How does a binder grip helices that mix oily side chains with charged ones? This site on a cation-binding protein from Pseudomonadota sets leucine, isoleucine and methionine among glutamate, lysine and arginine, so covering its greasy surface risks cutting charges off from water.

Target sequence: MTFVRQIPRMLQDEHRATIAVLERLESILARAKPNSPPPSSNELNSALGDLSTAIEGEIGSHFAFEEQELFSRLRETGDHMIAELLTAEHEIILSLGRDVASLARQAKNAGFSEDSWRLFYPQGYELIERMVAHIQKEEMALLPIVDELLDEEQDEMLAMEYAGQR

Starting nanobody: QVQLQESGGGLVQSGGSLRLSCAASRNFYALLEMGWYRQAPGNQRELVASILFYGSTDYVDSVKGRFTISRDIAENTVYLQMNSLNPEDTAVYYCKGTFLSLYRSEDYWGKGTQVTVSS

Predicted complex (target, then binder):
């Protein structure tokens, strides 16, 4: 799907980056069992680091920008339902993400214990499922609306501001 | 895998009302769209009403003003309130849900519930 405006293209690119991090996590979980922590490795530590970095930085910035700049504009058109639903999902995803990121940071280099793995495994799968579904809802509903809602000047201004924040 | 279970069908006199329910299994946050379809003997299955994940609804013309689709997100359930029923509404009513599975969407159907409207 191709957008005319920069903002939805930037957000879509961030979605692709987030999905790539989640695919690495899914690959780790799929090769493991729920009660048997995987052995430590440089590959695992790198994936855990990328995961925690994405959760604690990039995903939060993405959600904050949407809430502060896009959902407010969407509400001004009288369409509150999409904005309210996506905001509620952001809260759930960020809360779950902080728990997953904390477990990932603790396990990086030190490894998972049976107890930490039993927490990480199901929460990791839940994070993947919720985040992927959330991304697809944004691409199907939010981004097309934003592409039509923003005029060229608004789009350029927001793109400069968003790029400056990163 | 998602399972859909309809309930609420039955026999009702013309002019009466029924409320259908469709309970989804665990993944309502992955829901894109739910819909009610109906199939009378000898006919093709037709869309009756649909509701998108953010609440927007659509209806076939023959039921507008008489039927209302709604949902309860917390209970993973979609409803069809059917008022002012007439014999032409007699059919098996099916729930259809479109749910996201990792990187794709999939459609699921319930087994159906019979609605019979006597004259």
């Amino acid at each position: 799907m191709t957008f005319v405006r920069q903002i939805p293209r930037m957000l879509q690119d961030e979605h692709r980056a987030t999905i790539a991090v989640l695919e690495r996590l899914e690959s780790i979980l799929a090769r493991a069992k729920p009660n048997s922590p995987p052995p430590s490795s440089n590959e695992l530590n790198s994936a855990l680091g990328d995961l925690s970095t994405a959760i604690e930085g990039e995903i939060g910035s993405h959600f904050a920008f949407e809430e502060q700049e896009l959902f407010s504009r969407l509400r001004e058109t009288g369409d509150h339902m999409i904005a309210e639903l996506l905001t509620a999902e952001h809260e759930i995803i960020l809360s779950l993400g902080r728990d997953v990121a904390s477990l990932a940071r603790q396990a990086k280099n030190a490894g998972f214990s049976e107890d930490s793995w039993r927490l990480f495994y199901p929460q990791g799968y839940e994070l993947i499922e919720r985040m992927v579904a959330h991304i697809q809802k944004e691409e199907m509903a939010l981004l097309p609306i934003v592409d039509e809602l923003l005029d060229e000047e608004q789009d350029e201004m927001l793109a400069m501001e968003y790029a400056g924040q990163r | 895998q998602v399972q859909l279970q309809e309930s609420g069908g039955g026999l009702v006199q013309s002019g009466g009302s029924l409320r259908l329910s469709c309970a989804a299994s665990r993944n309502f946050y992955a829901l894109l769209e739910m819909g009610w379809y109906r199939q009378a003997p000898g006919n093709q299955r037709e869309l009756v009403a649909s509701i998108l994940f953010y609440g927007s609804t659509d209806y076939v013309d023959s039921v507008k003003g008489r039927f209302t689709i709604s949902r309860d997100i917390a209970e993973n359930t979609v409803y069809l309130q059917m008022n002012s029923l007439n014999p032409e509404d007699t059919a098996v009513y099916y729930c259809k849900g479109t749910f996201l599975s990792l990187y794709r969407s999939e459609d699921y159907w319930g087994k159906g519930t019979q609605v019979t409207v006597s004259s």

Numbering runs sequentially along each chain, not by an antibody scheme. Every structure and outcome here is a prediction, and nothing has been measured. Each design changes the running best, initially the starting nanobody, and is kept only if it improves on it.

## Positions 31 and 53

How do Leu31→Phe and Phe53→Gly affect affinity? Leu31 in CDR1 grazes target Lys137, while Phe53 in CDR2 rests on target Leu85, Lys137 and Ala141.

Predicted affinity decreases, and no reliable pose emerges. Glycine may leave a hydrophobic patch uncovered, though either change could be responsible.

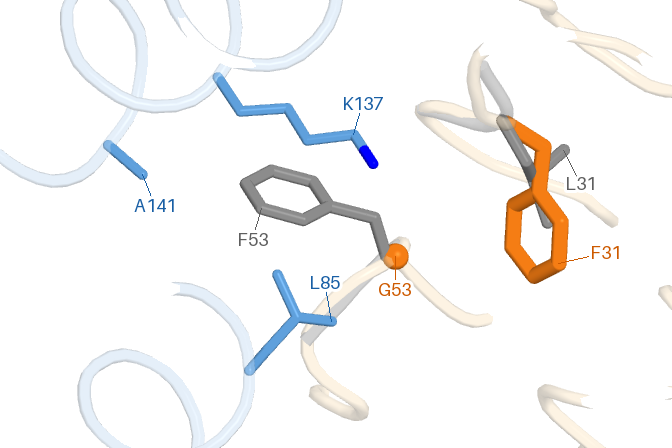
Phe53→Gly and Leu31→Phe overlaid on the earlier pose near target Leu85, Lys137 and Ala141, with old side chains gray, new ones orange and target residues blue. In every panel, a dashed line is a polar contact in that particular model; the text goes by what most predictions agree on, which may be fewer bonds.

## Position 103

Is Tyr103→Leu worth pursuing? This CDR3 tyrosine lies against target Ile19 and Glu23.

No, it is predicted to bind worse, and its placement is uncertain. With the loop as it stands, leucine may not replace the ring's broad surface.

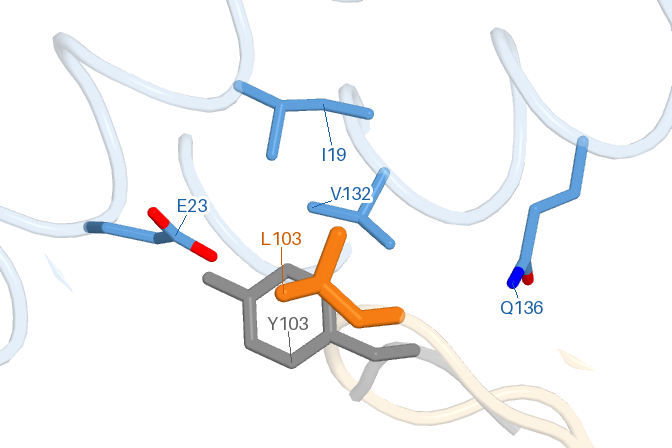
Tyr103→Leu near target Ile19 and Glu23.

## Positions 27 and 53

Do Asn27→Ser and Phe53→Asp make a stronger binder, a weaker one or neither? Asn27 has no steady contact; Phe53 covers target Leu85, Lys137 and Ala141.

A weaker one is predicted, with no dependable pose. Burying aspartate against leucine and alanine would be costly, making it the likelier cause.

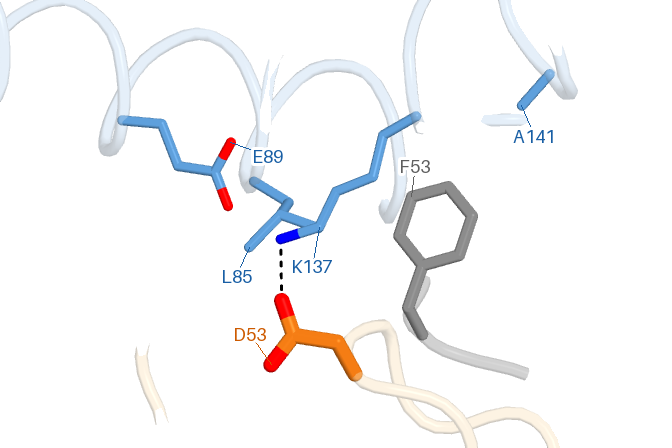
Phe53→Asp near target Leu85, Glu89, Lys137 and Ala141.

## Position 54

Could Tyr54→Phe weaken the interaction? The tyrosine, in CDR2, meets target Met81 and Ile82.

Yes, it is expected to, and the pose becomes uncertain. Only a hydroxyl is removed, and it had no evident hydrogen bond to the target, so the contacts do not explain this.

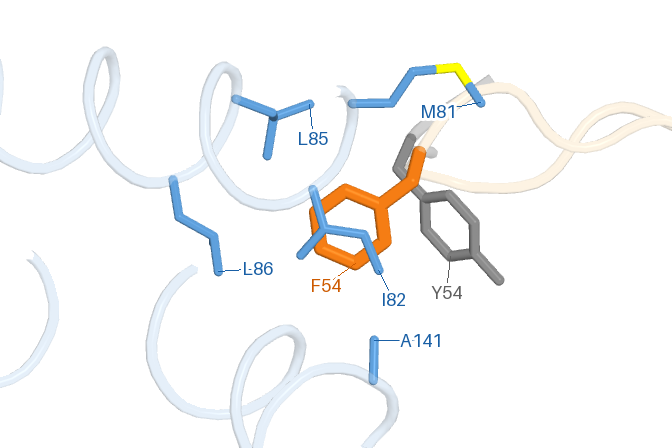
Tyr54→Phe overlaid on the earlier pose near target Met81 and Ile82.

## Positions 30, 102 and 103

Is it true that Ala30→Arg, Leu102→Pro and Tyr103→Asn reduce binding? Ala30 brushes target Ala133, Leu102 touches target Glu26 and Val132, and Tyr103 touches target Ile19 and Glu23.

True, according to the prediction, which finds no convincing pose. Proline constrains the backbone, asparagine offers little oily surface and arginine adds bulk; any could contribute.

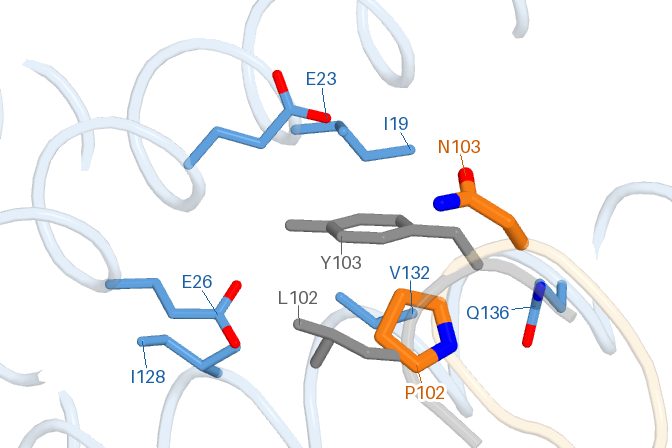
Leu102→Pro and Tyr103→Asn near target Ile19, Glu23, Glu26 and Val132.

## Position 100

What does Leu100→Phe do to affinity? This CDR3 leucine sits on target Ala133 and Gln136.

Predicted affinity increases, and this becomes the running best. The ring keeps both contacts and reaches target Lys137 and Met140, probably burying more nonpolar surface than leucine can.

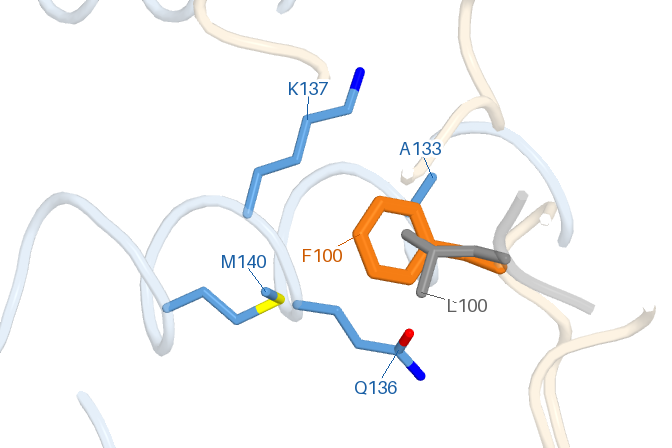
Leu100→Phe near target Ala133, Gln136, Lys137 and Met140.

## Positions 53, 102 and 103

Are Phe53→Leu, Leu102→Tyr and Tyr103→Asp worth pursuing? Phe53 now touches target Leu85, Lys137 and Met140, and Leu102 spans target Ile19, Glu23, Glu26 and Val132. Tyr103 only skims those two glutamates.

No, predicted binding is far worse, with no trustworthy pose. The glutamates may repel aspartate, but the other changes also disturb established packing.

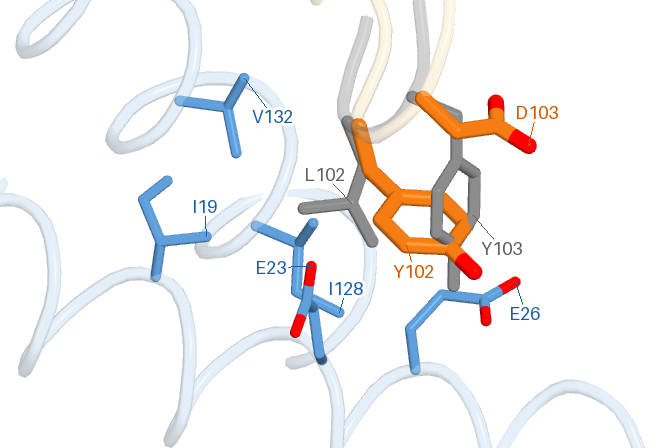
Leu102→Tyr and Tyr103→Asp overlaid on the earlier pose near target Ile19, Glu23, Glu26 and Val132.

## Positions 28, 29 and 100

Do Phe28→Thr, Tyr29→Asp and Phe100→Thr leave binding stronger, weaker or unchanged? Phe28 has no lasting contact. Tyr29 lies on target Glu129 and Arg130, hydrogen-bonds to Glu129 and makes a backbone hydrogen bond to target Lys137. Phe100 covers target Ala133, Gln136, Lys137 and Met140.

The prediction is weaker. Asp29 keeps only the backbone bond, Thr100 reaches only Ala133 and Gln136, and binder Ser101 loses its backbone bond to Gln136. Shrinking both contacting rings probably sacrifices too much packing.

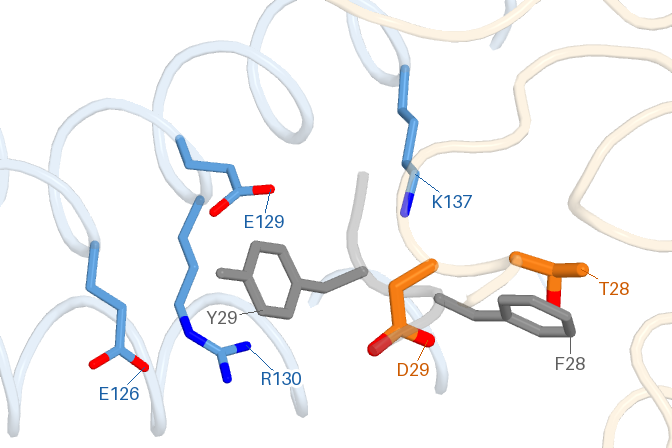
Tyr29→Asp and Phe28→Thr near target Glu129, Arg130 and Lys137.

## Positions 102 and 103

Could Leu102→Arg with Tyr103→Leu loosen the interaction? Leu102 contacts target Ile19, Glu23, Glu26 and Val132, while Tyr103 grazes the glutamates.

Yes, modelled binding weakens. Arg102 forms a salt bridge with Glu26 and Leu103 meets Glu23. However, binder Phe100 trades target Lys137 and Met140 for Val132, and binder Ser101 loses its bond to target Gln136. The ion pair may not repay those losses.

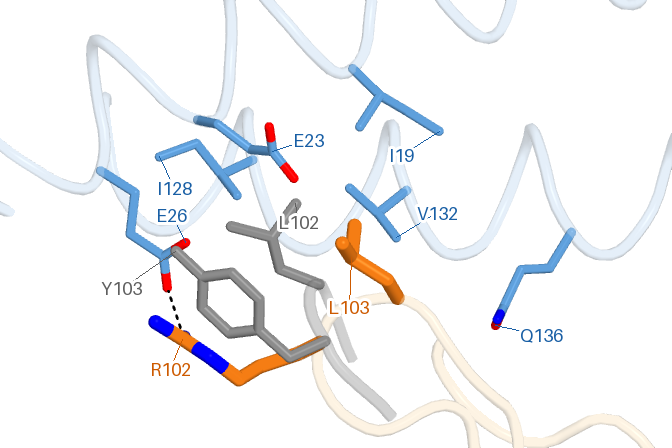
Leu102→Arg and Tyr103→Leu near target Ile19, Glu23, Glu26 and Val132.

## Position 103 alongside Phe100

True or false: with Phe100 in place, does Tyr103→Leu alone reduce binding? The tyrosine makes only glancing contact with target Glu23 and Glu26.

True, predicted binding is far poorer. Leu103 finds no steady partner, and binder Ser101 loses its backbone bond to target Gln136. Tyrosine may be supporting this particular loop shape.

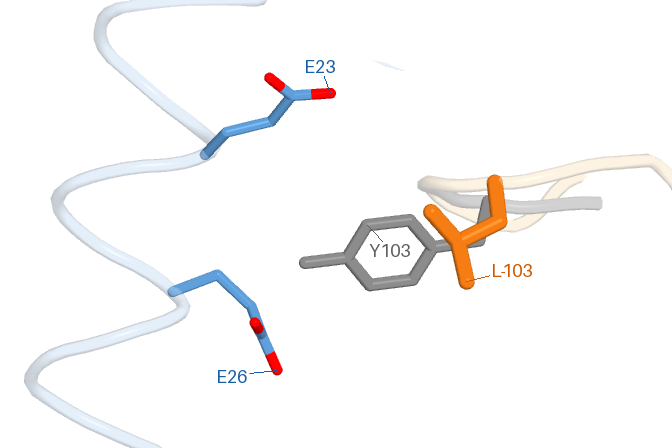
Tyr103→Leu near target Glu23 and Glu26.

## Positions 100, 101 and 103

How does affinity respond to Phe100→Ile, Ser101→Thr and Tyr103→Leu? Phe100 covers target Ala133, Gln136, Lys137 and Met140, Ser101's backbone bonds to Gln136, and Tyr103 brushes target Glu23 and Glu26.

Predicted affinity rises greatly, giving a new running best. Ile100 sits on target Val132, Ala133 and Gln136, Thr101 grazes target Glu129, and Leu103 nestles against target Leu22, Glu23, Glu26 and Ile128. Binder Leu102 moves to target Tyr125 and gains a backbone bond to Glu129.

Isoleucine and threonine branch close to the backbone and may reshape the loop, seating a leucine that was unhelpful alone. The credit belongs to the combination.

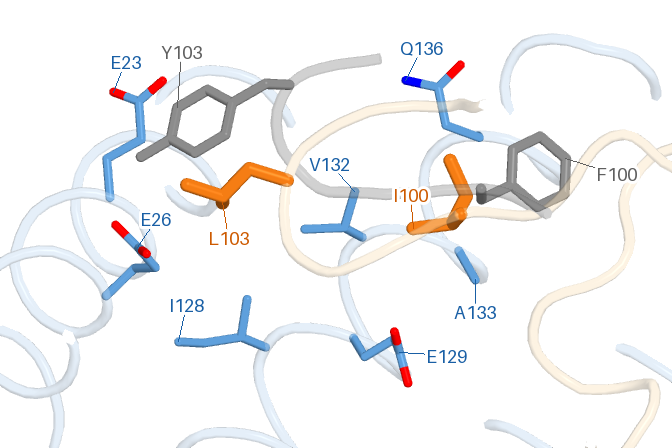
Phe100→Ile and Tyr103→Leu near target Glu23, Glu26, Ile128, Val132, Ala133 and Gln136.

## Positions 100 and 102

Are Ile100→Leu and Leu102→Arg worth keeping? Ile100 touches target Val132, Ala133 and Gln136; Leu102 rests on target Tyr125 and bonds through its backbone to target Glu129.

No, they are predicted to bind far worse. Leu100 exchanges Val132 for target Lys137. Arg102 makes salt bridges with target Glu23 and Glu26, but leaves Tyr125 and switches its backbone bond to Gln136. The loop seems to lose its favorable seating.

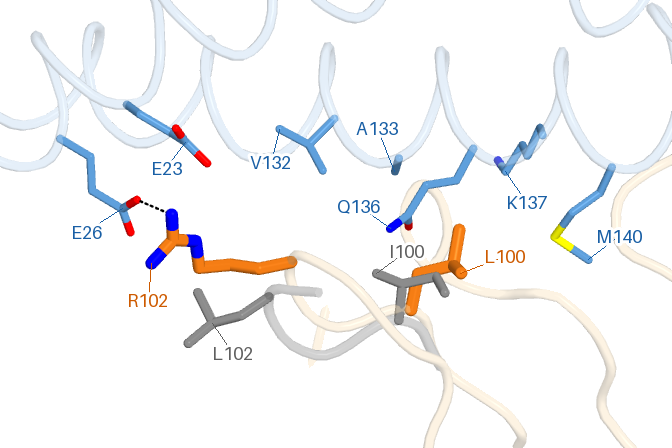
Leu102→Arg and Ile100→Leu near target Glu23, Glu26, Val132 and Gln136, with the old binder overlaid on the new pose.

## Positions 32, 100 and 105

Is the binder stronger, weaker or the same with Leu32→Ala, Ile100→Phe and Ser105→Glu? Leu32 contacts target Gln136, Lys137 and Met140, Ile100 contacts target Val132, Ala133 and Gln136, and Ser105 has no steady partner.

It is predicted to be much weaker. The pose shifts, Ala32 loses contact and Glu105 merely brushes Met140. Phe100 reaches Lys137 and Met140 but leaves Val132, while binder Phe53 and Tyr54 lift off target Ala141. A ring that helped earlier may not suit this loop, though shortening Leu32 could matter as much.

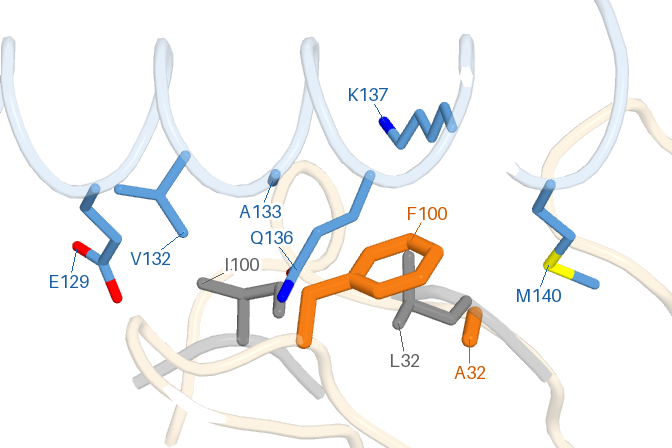
Ile100→Phe and Leu32→Ala near target Val132, Gln136, Lys137 and Met140.

## Positions 29 and 100

Could Tyr29→Glu and Ile100→Met weaken binding? Tyr29 lies on target Glu129 and Arg130, with hydrogen bonds to Glu129 and target Lys137. Ile100 meets target Val132, Ala133 and Gln136.

Yes, a large loss is predicted. Glu29 only skims Arg130 and Lys137. Met100 keeps isoleucine's partners, yet binder Leu102 loses its bond to Glu129 and binder Leu103 leaves target Leu22 and Ile128. The missing ring, repulsion from Glu129 and methionine's flexibility are all plausible causes.

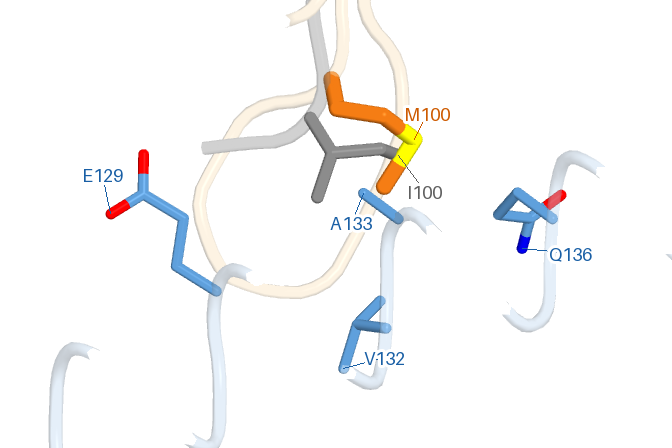
Ile100→Met near target Val132, Ala133 and Gln136.

## Positions 29 and 53

Is it true that Tyr29→Phe with Phe53→Trp binds less well? Tyr29 has its packing and hydrogen bonds around target Glu129, Arg130 and Lys137. Phe53 covers target Leu85, Lys137, Met140 and Ala141.

False, predicted binding improves, and this becomes the running best. Phe29 gives up the hydrogen bond to Glu129 but keeps the rest. Trp53 adds target Ile82 and Leu86, so fuller coverage of the hydrophobic patch is a likely explanation, although neither change is tried alone.

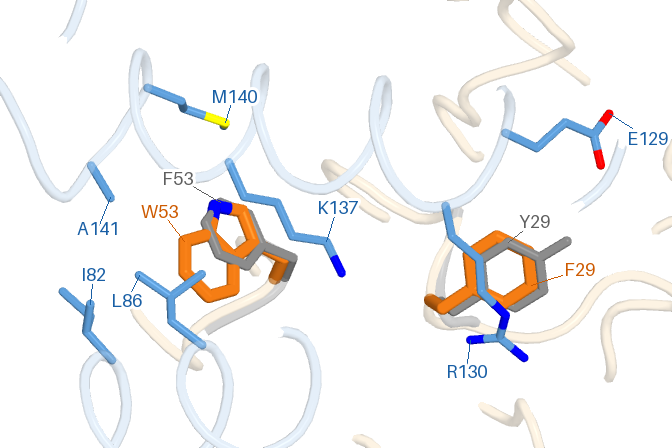
Phe53→Trp and Tyr29→Phe near target Ile82, Leu86, Glu129, Arg130 and Met140.

## Position 53

What is the effect of Trp53→Met on affinity? The tryptophan spans target Ile82, Leu85, Leu86, Lys137, Met140 and Ala141.

Predicted affinity falls sharply, and no reliable pose remains. Methionine is hydrophobic but narrow and flexible, which suggests this patch needs a broad, rigid ring.

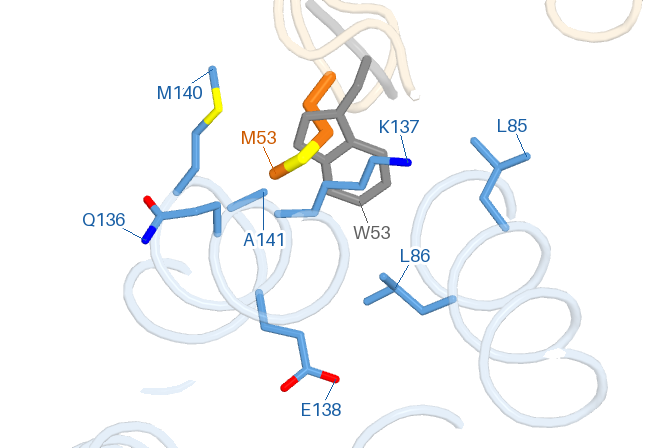
Trp53→Met overlaid on the earlier pose near target Leu85, Leu86, Lys137, Met140 and Ala141.

## Positions 29 and 102

Are Phe29→Tyr and Leu102→Arg worth pursuing? Phe29 rests on target Glu129 and Arg130, its backbone bonded to target Lys137; Leu102 touches target Tyr125 and Glu129.

Not for binding, which is predicted to stay about the same. Tyr29 regains its hydrogen bond to Glu129. Arg102 forms a salt bridge with target Glu26 and hydrogen bonds to Tyr125 and Glu129, while binder Ile100 leaves target Gln136. The new polar bonds may only offset the cost of shedding water.

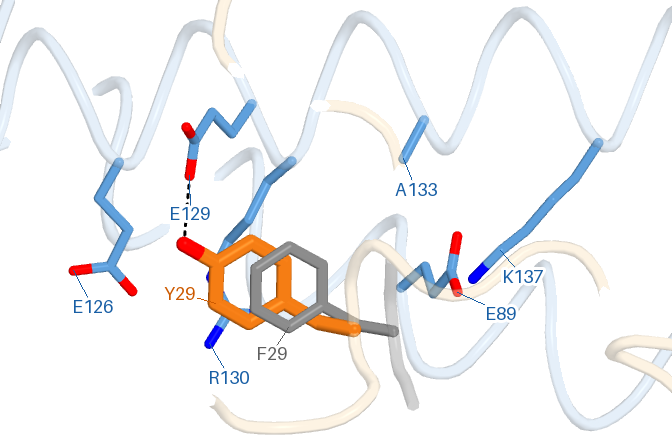
Phe29→Tyr near target Glu129, Arg130 and Lys137.

## What does this target want?

The best design overall carries Tyr29→Phe, Phe53→Trp, Leu100→Ile, Ser101→Thr and Tyr103→Leu. It is predicted to bind far better than the start, with a confidently modelled interface.

Final nanobody: QVQLQESGGGLVQSGGSLRLSCAASRNFFALLEMGWYRQAPGNQRELVASILWYGSTDYVDSVKGRFTISRDIAENTVYLQMNSLNPEDTAVYYCKGTFITLLRSEDYWGKGTQVTVSS

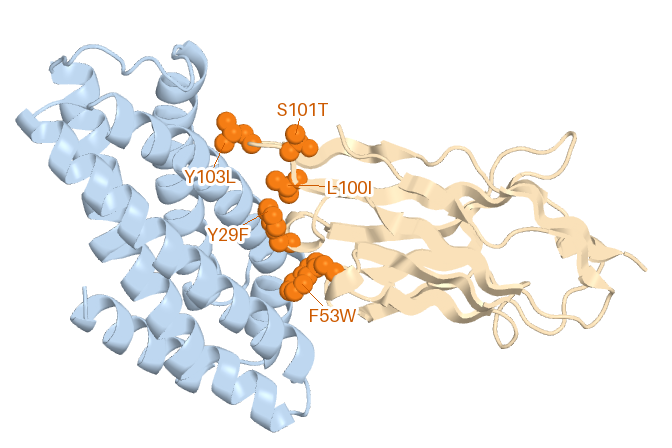
The final complex, with the target pale blue, the binder pale orange and side chains that differ from the start as orange spheres.

The predictions favor a large aromatic at binder position 53, covering target Ile82, Leu85, Leu86, Met140 and Ala141, with tyrosine kept at 54. They also favor a ring at binder position 29, either phenylalanine or tyrosine, over target Glu129 and Arg130. Binder Leu32 and Leu52 add packing on target Gln136 and Met140 respectively, and binder Arg26 pairs with Glu129.

In CDR3, they favor Ile100, Thr101 and Leu103 as a set, placing isoleucine on target Val132, Ala133 and Gln136, and leucine on target Glu23, Glu26 and Ile128. Between them, binder Leu102 rests on target Tyr125.

They weigh against nonaromatic side chains at binder position 53, acids at 29 or 103, and introducing Leu103 without its partners. No design with Arg102 improves predicted binding, despite its salt bridges. Even on this charged surface, the predictions mostly favor well-fitted nonpolar side chains.